Q: What surface does this nanobody cover on its target, a 4-fold beta flower domain-containing protein from Anaerovorax sp. IOR16?

Target sequence: MTKLWTWSGKFFGYRDGDNLWTYTGNHIGKLKGDIVFDKTGMYIGEIKSEKRLIFHMSHINRTLSPFSPHPRRATISRYSDYPGYAMYAGYKDFDYKKYLE

Starting nanobody: QVQLVESGGGLVQTGDSLRLSCAASGRTFSTYAMGWFRQAPGKERELVAAINSNGRLTYYADFAKGRFTISRDNAKNMLYLRMSSLKPEDTAVYYCAALDPTTKSDGGTGFTYWGQGTQVTVSS

Predicted starting complex, target first:
Amino acid sequence: MTKLWTWSGKFFGYRDGDNLWTYTGNHIGKLKGDIVFDKTGMYIGEIKSEKRLIFHMSHINRTLSPFSPHPRRATISRYSDYPGYAMYAGYKDFDYKKYLE
Amino acid sequence: QVQLVESGGGLVQTGDSLRLSCAASGRTFSTYAMGWFRQAPGKERELVAAINSNGRLTYYADFAKGRFTISRDNAKNMLYLRMSSLKPEDTAVYYCAALDPTTKSDGGTGFTYWGQGTQVTVSS
């Protein structure tokens, strides 16, 4: 289980195998390598710098087979936020608000 | 290759709505992810919204969320931006752009085909 923060430093949740979970226990993504897809199979972001979620604009057309989310898990403790990283050209922060709260 | 022509810009008042259109010509519009960008005088060009090739995934800049809607009609080779609740800060030249999937990953946004732009001016 690998804890994940957004590029801007918000604690988001964790990777467990090939599955992305929010800290509130929602299964919101499947990973192929470091690339994250939502349940409809659409690219929603990727892991960069080991523990940071980011959105790469040039990858917006990538797809995977759709999947059915696993049942909700128990909420885990929210970890402290990190400082944000400087943004690269061609990237945007992961849209975490869509999946939290 | 794809050629892009924007239309629908103009002078409007604060609070107005405006719909921008982008007509695409050339082959394979339906294979491109598309975006709207804007550039105000003296500022860098910035992404407004993007949409994937089949229209199922959209992305919005924070300033656009809740006010702007990107859409596409692949049968008509059209990209749209509906803008509502316009503010003077939205004054800019708006550009339609197509994502080249072979983009060199080390720079840029991957959008390499661009229209000439359409001016939007929002008066107070």
């Amino acid at each position: 289980m690998t804890k994940l923060w957004t590029w801007s430093g918000k604690f988001f949740g964790y990777r467990d195998g090939d599955n992305l979970w929010t800290y509130t226990g929602n299964h919101i993504g499947k990973l192929k390598g470091d690339i994250v897809f939502d349940k409809t199979g659409m690219y929603i972001g990727e892991i960069k710098s080991e523990k940071r979620l980011i959105f790469h604009m040039s990858h917006i057309n990538r797809t995977l087979s759709p999947f059915s989310p696993h049942p909700r898990r128990a909420t885990i403790s929210r970890y402290s936020d990190y400082p944000g990283y400087a943004m690269y050209a061609g990237y945007k922060d992961f849209d975490y608000k869509k999946y939290l709260e | 290759q794809v050629q892009l022509v924007e239309s629908g810009g103009g002078l409007v008042q604060t609070g107005d709505s405006l719909r921008l259109s982008c007509a695409a010509s050339g082959r394979t519009f339906s294979t491109y992810a598309m975006g709207w960008f804007r550039q105000a005088p003296g500022k860098e060009r910035e992404l407004v919204a993007a949409i994937n090739s089949n229209g199922r995934l959209t992305y919005y800049a924070d300033f656009a969320k809740g006010r702007f809607t990107i859409s596409r009609d692949n049968a008509k080779n059209m990209l749209y931006l509906r803008m509502s609740s316009l503010k003077p800060e939205d004054t800019a030249v708006y550009y339609c752009a197509a994502l080249d999937p072979t983009t060199k990953s080390d720079g840029g946004t991957g959008f390499t085909y661009w229209g000439q732009g359409t001016q939007v001016t929002v008066s107070s």

A: It covers a helical stretch bearing the target's Met57, Ser58 and Ile60, along with loop residues including Met42, Phe55, Asn61, Lys92 and Asp95. The patch mixes hydrophobic side chains with polar and charged ones. All structures and binding effects here are inferred by computation, not observed. Numbering runs sequentially along each chain, without an antibody scheme.

Q: The first trial makes L99I and G108T in CDR3. The binder's Leu99 rests against the target's Ser58, while Gly108 grazes the target's Ala89 and Gly90. What happens?

A: Predicted binding is reduced, and the pair is dropped. The variant has no dependable placement, so its contacts are unknown. Both new side chains branch close to the backbone and might constrain the loop, but their effects cannot be separated.

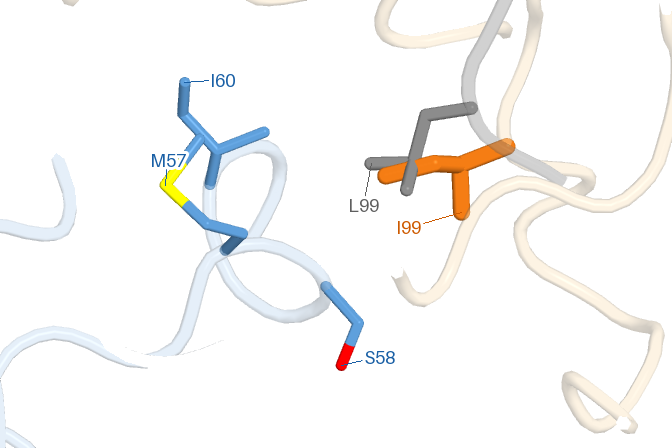
L99I is shown near the target's Met57, Ser58 and Ile60, with the old side chain gray, the new one orange and target residues blue. Each close-up shows one of several predicted models, with close polar atoms joined by dashes; the text goes by what most predictions agree on, which may be fewer bonds.

Q: What about G107D? This CDR3 glycine has no consistent contact with the target.

A: Predicted binding is essentially unchanged, so the starting design stays. The aspartate only brushes the target's Ala89, and probably lies too far toward the edge for its charge to matter.

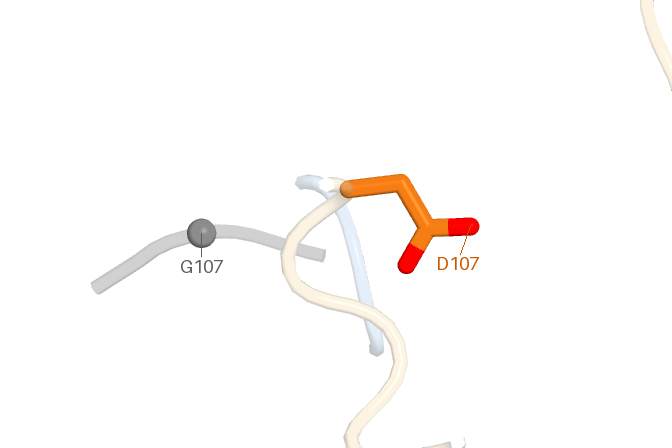
G107D is shown with the old binder laid onto the new pose and no target residue close enough to draw.

Q: Y32M replaces a CDR1 tyrosine that lightly touches the target's Asn61. How does it fare?

A: Predicted affinity holds about level, and the change is not kept. Methionine makes the same faint contact, suggesting that the aromatic ring contributes little here.

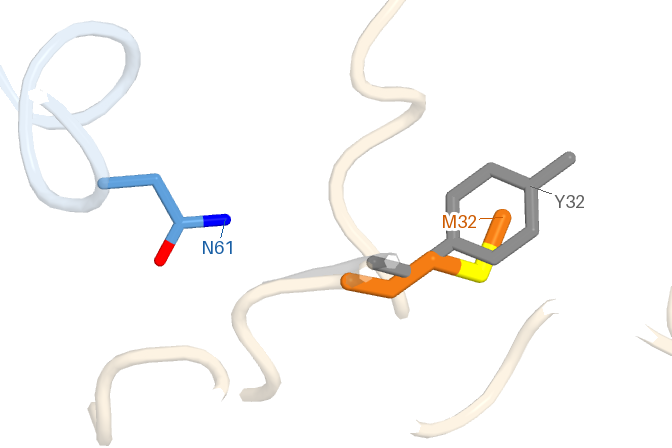
Y32M is shown beside the target's Asn61.

Q: In CDR2, the binder's Ile51 skims the target's Ile60, and its Asn54 skims the target's Met42. What do I51T and N54S do together?

A: They are predicted to strengthen binding, and both enter the best design so far. Thr51 and Ser54 keep the same marginal contacts, which do not explain the gain. This trial alone cannot assign it to either change.

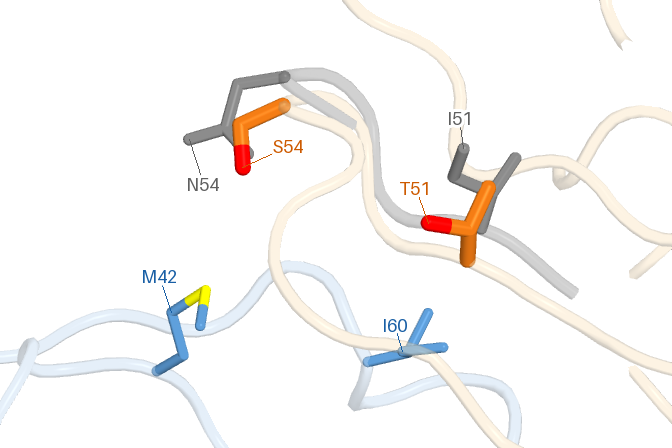
I51T and N54S are shown with the target's Met42 and Ile60.

Q: In that design, the binder's Gly107 just reaches the target's Ala89 and Gly90. What comes of G107W?

A: Predicted affinity decreases, so glycine stays. For all its size, tryptophan only grazes Ala89. Since aspartate is tolerated here, glycine itself seems dispensable; the large ring may instead burden the loop without finding a pocket.

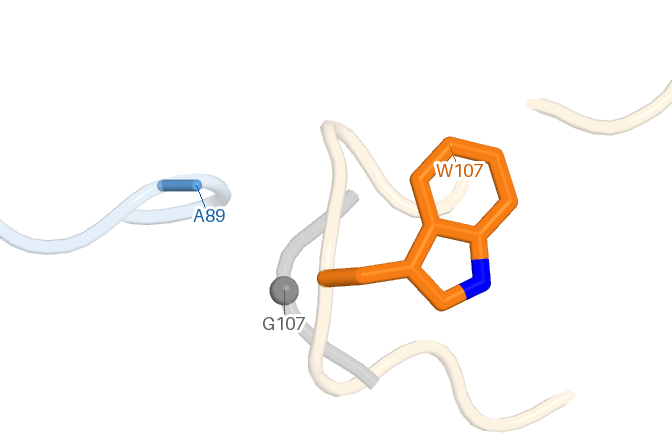
G107W is shown near the target's Ala89.

Q: Next come Y32R and L99S. The binder's Tyr32 brushes the target's Asn61, and its Leu99 sits against the target's Ser58. What is the result?

A: The pair is predicted to destabilize the complex severely and is set aside. No reliable binding arrangement emerges. Serine gives up leucine's hydrophobic bulk, a plausible cause, but methionine being tolerated at position 32 does not show that a charged arginine would be.

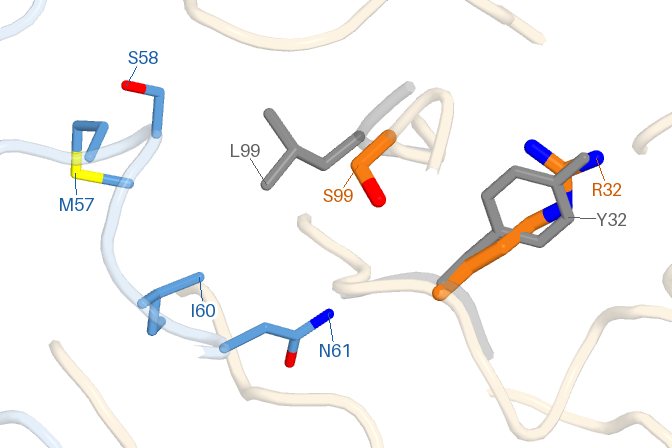
L99S and Y32R are overlaid on the earlier design's pose, with the target's Met57, Ser58, Ile60 and Asn61.

Q: L99Y and F111Y alter the CDR3 residues that lie against the target's Ser58 and Met57, respectively. What follows?

A: Predicted affinity falls sharply, and neither is kept. The binder's position becomes uncertain. A larger ring at 99 could crowd the helix, or the added hydroxyl at 111 could be buried without a partner. All the Leu99 replacements fare worse in the predictions, hinting at a close fit, though each comes with another change.

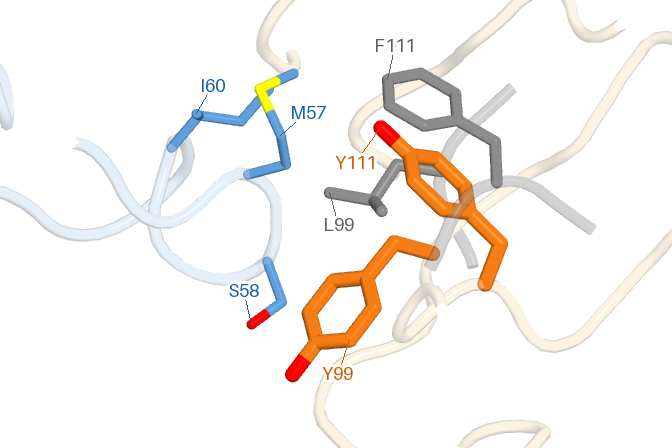
L99Y and F111Y are shown with the target's Met57, Ser58 and Ile60.

Q: The binder's Leu57, in CDR2, nestles against the target's Met42, Phe55 and Ile60. What does L57Y do?

A: It is predicted to stabilize the complex and joins the best design so far. Tyrosine keeps those contacts and also reaches the target's Ile44, on a strand. Its longer, flat side chain probably covers this hydrophobic patch more fully than leucine can.

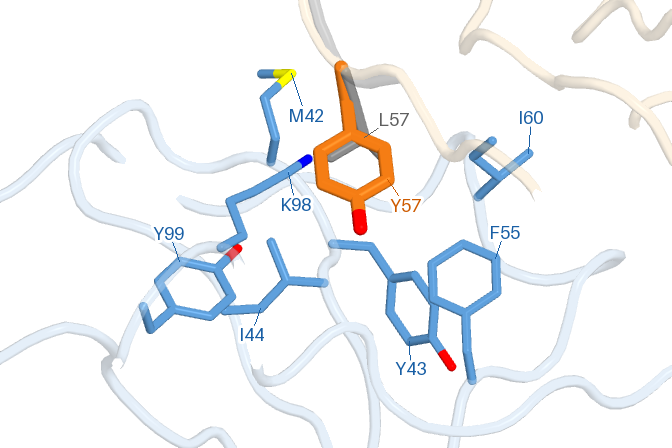
L57Y is shown among the target's Met42, Tyr43, Ile44, Phe55, Ile60, Lys98 and Tyr99.

Q: What about S53L with T109S? The binder's Ser53, in CDR2, hydrogen-bonds to the target's Asn61 through both backbone and side chain. Its Thr109, in CDR3, lightly touches the target's Met57 and Gly90.

A: Predicted binding is greatly reduced, so the pair is discarded. The variant cannot be placed with confidence. Leucine has no hydroxyl to offer Asn61 and adds bulk at a close polar contact, making S53L the likelier cause, although it is not isolated.

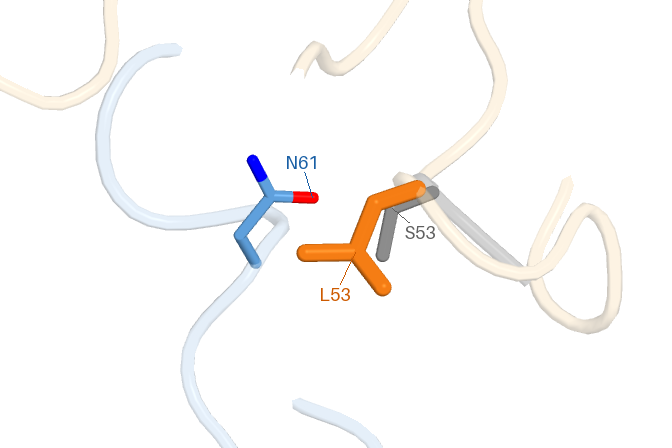
S53L is shown beside the target's Asn61.

Q: Now T109S is paired with T58M. The binder's Thr109 still skims the target's Met57 and Gly90, while its Thr58, in CDR2, makes a backbone hydrogen bond to the target's Lys98. How does this go?

A: Predicted affinity increases, and both changes are carried forward. Met58 only grazes Lys98, without the hydrogen bond, while Ser109 keeps its light contacts and also brushes the target's Ser58. These contacts give no clear explanation, and neither change can take the credit alone. Serine being acceptable at 109 does add to the suspicion against S53L.

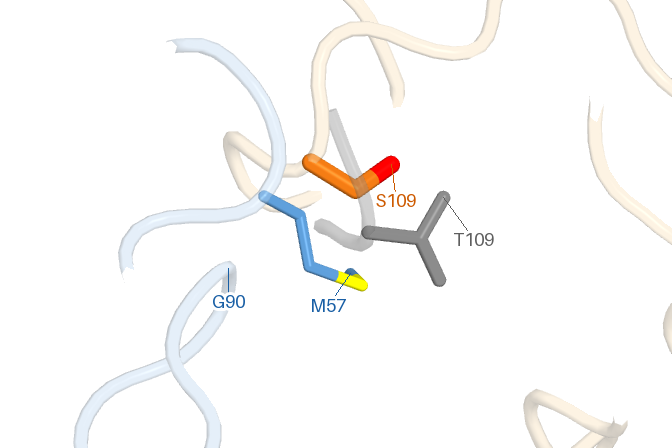
T109S is shown near the target's Met57 and Gly90.

Q: Y57R and G108E follow. The binder's Tyr57 lies on the target's Met42, Ile44, Phe55 and Ile60, and its Gly108 just touches the target's Gly90. What is the effect?

A: Together they are predicted to weaken binding substantially, and the best design so far stands. Arg57 retains Met42 and Ile44 and hydrogen-bonds to the backbone of the target's Tyr43. However, it loses Phe55 and Ile60 and brings a positive charge close to the target's Lys98. Glu108 merely brushes the target's His56 and Ala89. Lost packing and charge repulsion probably outweigh the new hydrogen bond, though the glutamate may contribute too.

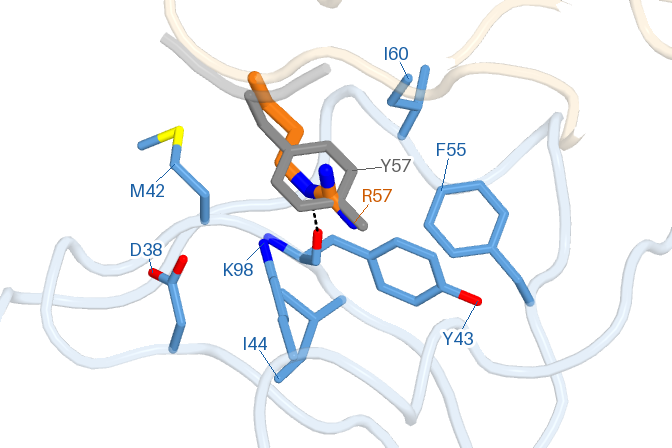
Y57R is shown with the target's Asp38, Met42, Tyr43, Ile44, Phe55, Ile60 and Lys98.

Q: T51I restores the original residue where the binder's Thr51 grazes the target's Ile60. What happens?

A: Predicted binding is improved, and isoleucine returns to the best design so far. Its contact with Ile60 is just as slight, so any benefit may come from packing within the nanobody. This suggests that N54S drove the earlier paired gain, although the surrounding sequence has changed since then.

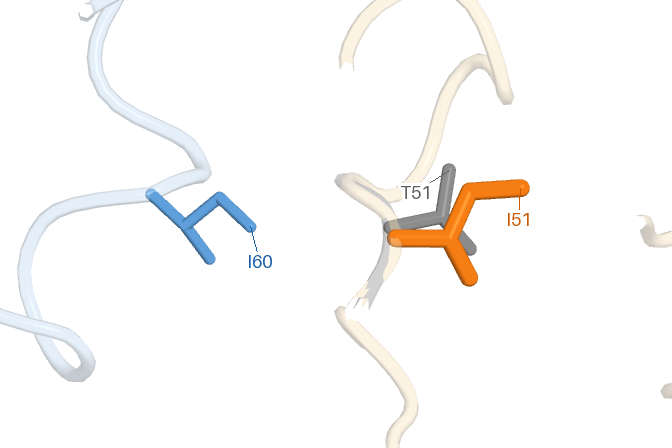
T51I is shown near the target's Ile60.

Q: The binder's Asn52, in CDR2, presses against the target's Ile60. How does N52D fare?

A: Predicted affinity drops steeply, so asparagine stays. No trustworthy model of the complex results. Aspartate has nearly the same shape, which points to chemistry: a negative charge is costly to bury against a hydrophobic side chain, and the lost amide may have helped organize the loop.

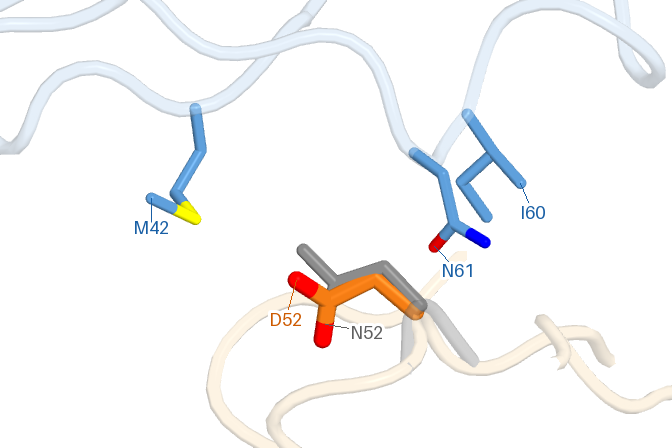
N52D is overlaid on the earlier design's pose, with the target's Met42, Ile60 and Asn61.

Q: And Y59A? This CDR2 tyrosine contacts the target's Phe55, Lys92 and Asp95 and hydrogen-bonds to the backbone of the target's Asp93.

A: The change is predicted to destabilize the complex greatly and is not adopted. The binder no longer has a well-defined position. Alanine removes both the ring and the hydroxyl, so tyrosine probably serves as an anchor, though the value of each part remains unresolved.

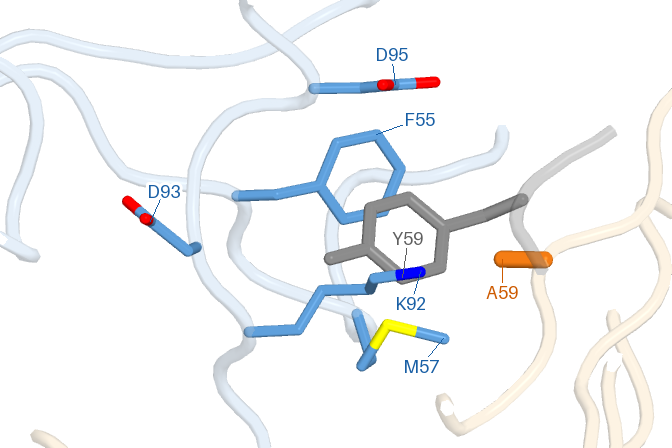
Y59A is shown with the target's Phe55, Met57, Lys92, Asp93 and Asp95.

Q: What do N52T and G107H do? The binder's Asn52 rests on the target's Ile60, and its Gly107 skims the target's Ala89.

A: Predicted affinity decreases sharply, and both are left out. The modelled arrangement is too uncertain to give contacts. Threonine is uncharged, so if it is responsible, position 52 needs asparagine's shape or amide as well as neutrality. Histidine could share the blame, given the predicted cost of tryptophan at 107.

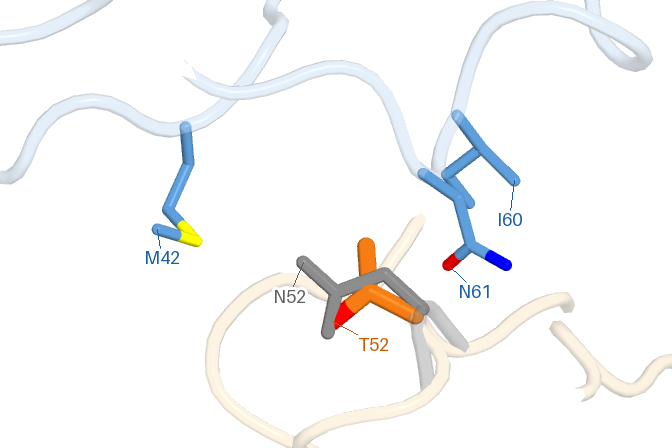
N52T is overlaid on the earlier design's pose, with the target's Met42, Ile60 and Asn61.

Q: Consider Y59E with G108N. The binder's Tyr59 meets the target's Phe55, Lys92 and Asp95 and bonds to the Asp93 backbone, while its Gly108 brushes the target's Ala89 and Gly90. What results?

A: The pair is predicted to weaken binding severely and is not kept. No convincing placement is found. Glutamate might attract Lys92, but it lacks the ring and would bring negative charge near Asp93 and Asp95. As with alanine, losing tyrosine could suffice, though G108N is not tested alone.

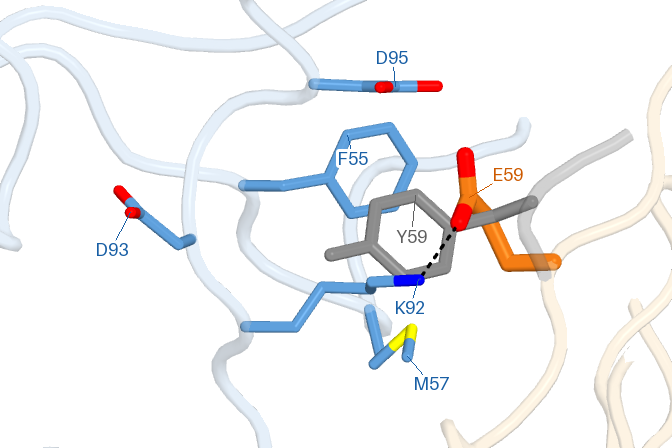
Y59E is shown with the target's Phe55, Met57, Lys92, Asp93 and Asp95.

Q: Which design is best overall?

A: It is the one carrying N54S, L57Y, T58M and T109S, with Ile51 restored. Its predicted binding is greatly improved over the start, and its interface is modelled with confidence.

Final nanobody: QVQLVESGGGLVQTGDSLRLSCAASGRTFSTYAMGWFRQAPGKERELVAAINSSGRYMYYADFAKGRFTISRDNAKNMLYLRMSSLKPEDTAVYYCAALDPTTKSDGGSGFTYWGQGTQVTVSS

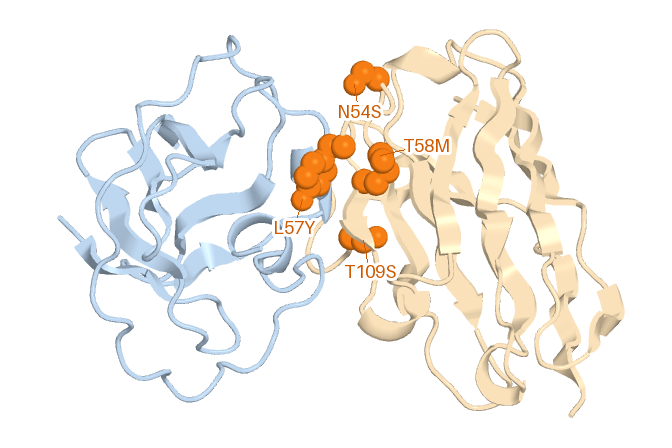
The whole final complex is shown with the target pale blue, the binder pale orange and side chains that differ from the start as orange spheres.

Q: What does this target want from a binder?

A: The predictions favor an interface carried mainly by CDR2. Tyr57 covers the target's Met42, Ile44, Phe55 and Ile60, while Tyr59 supplies a ring against Phe55 and Lys92 and a hydrogen bond to the Asp93 backbone. Neutral Asn52 suits the target's Ile60, and small, polar Ser53 suits its Asn61. Isoleucine is preferred over threonine at 51. In CDR3, leucine appears to fit at 99, on evidence from paired changes only.

Supporting contacts persist but are never varied: the binder's Thr31 backbone bonds to the target's Asn61, Leu47 meets Met57 and Lys92, Arg56 lies against Met42, and Lys65 forms a salt bridge with Asp95.

The predictions argue against charge at binder position 52 and probably 57, against removing the tyrosine at 59, and against tryptophan at 107. More tentatively, they discourage bulk at 53 and replacing Gly108. They favor close hydrophobic packing with the hydrogen bonds to the target's Asn61 and Asp93 left intact.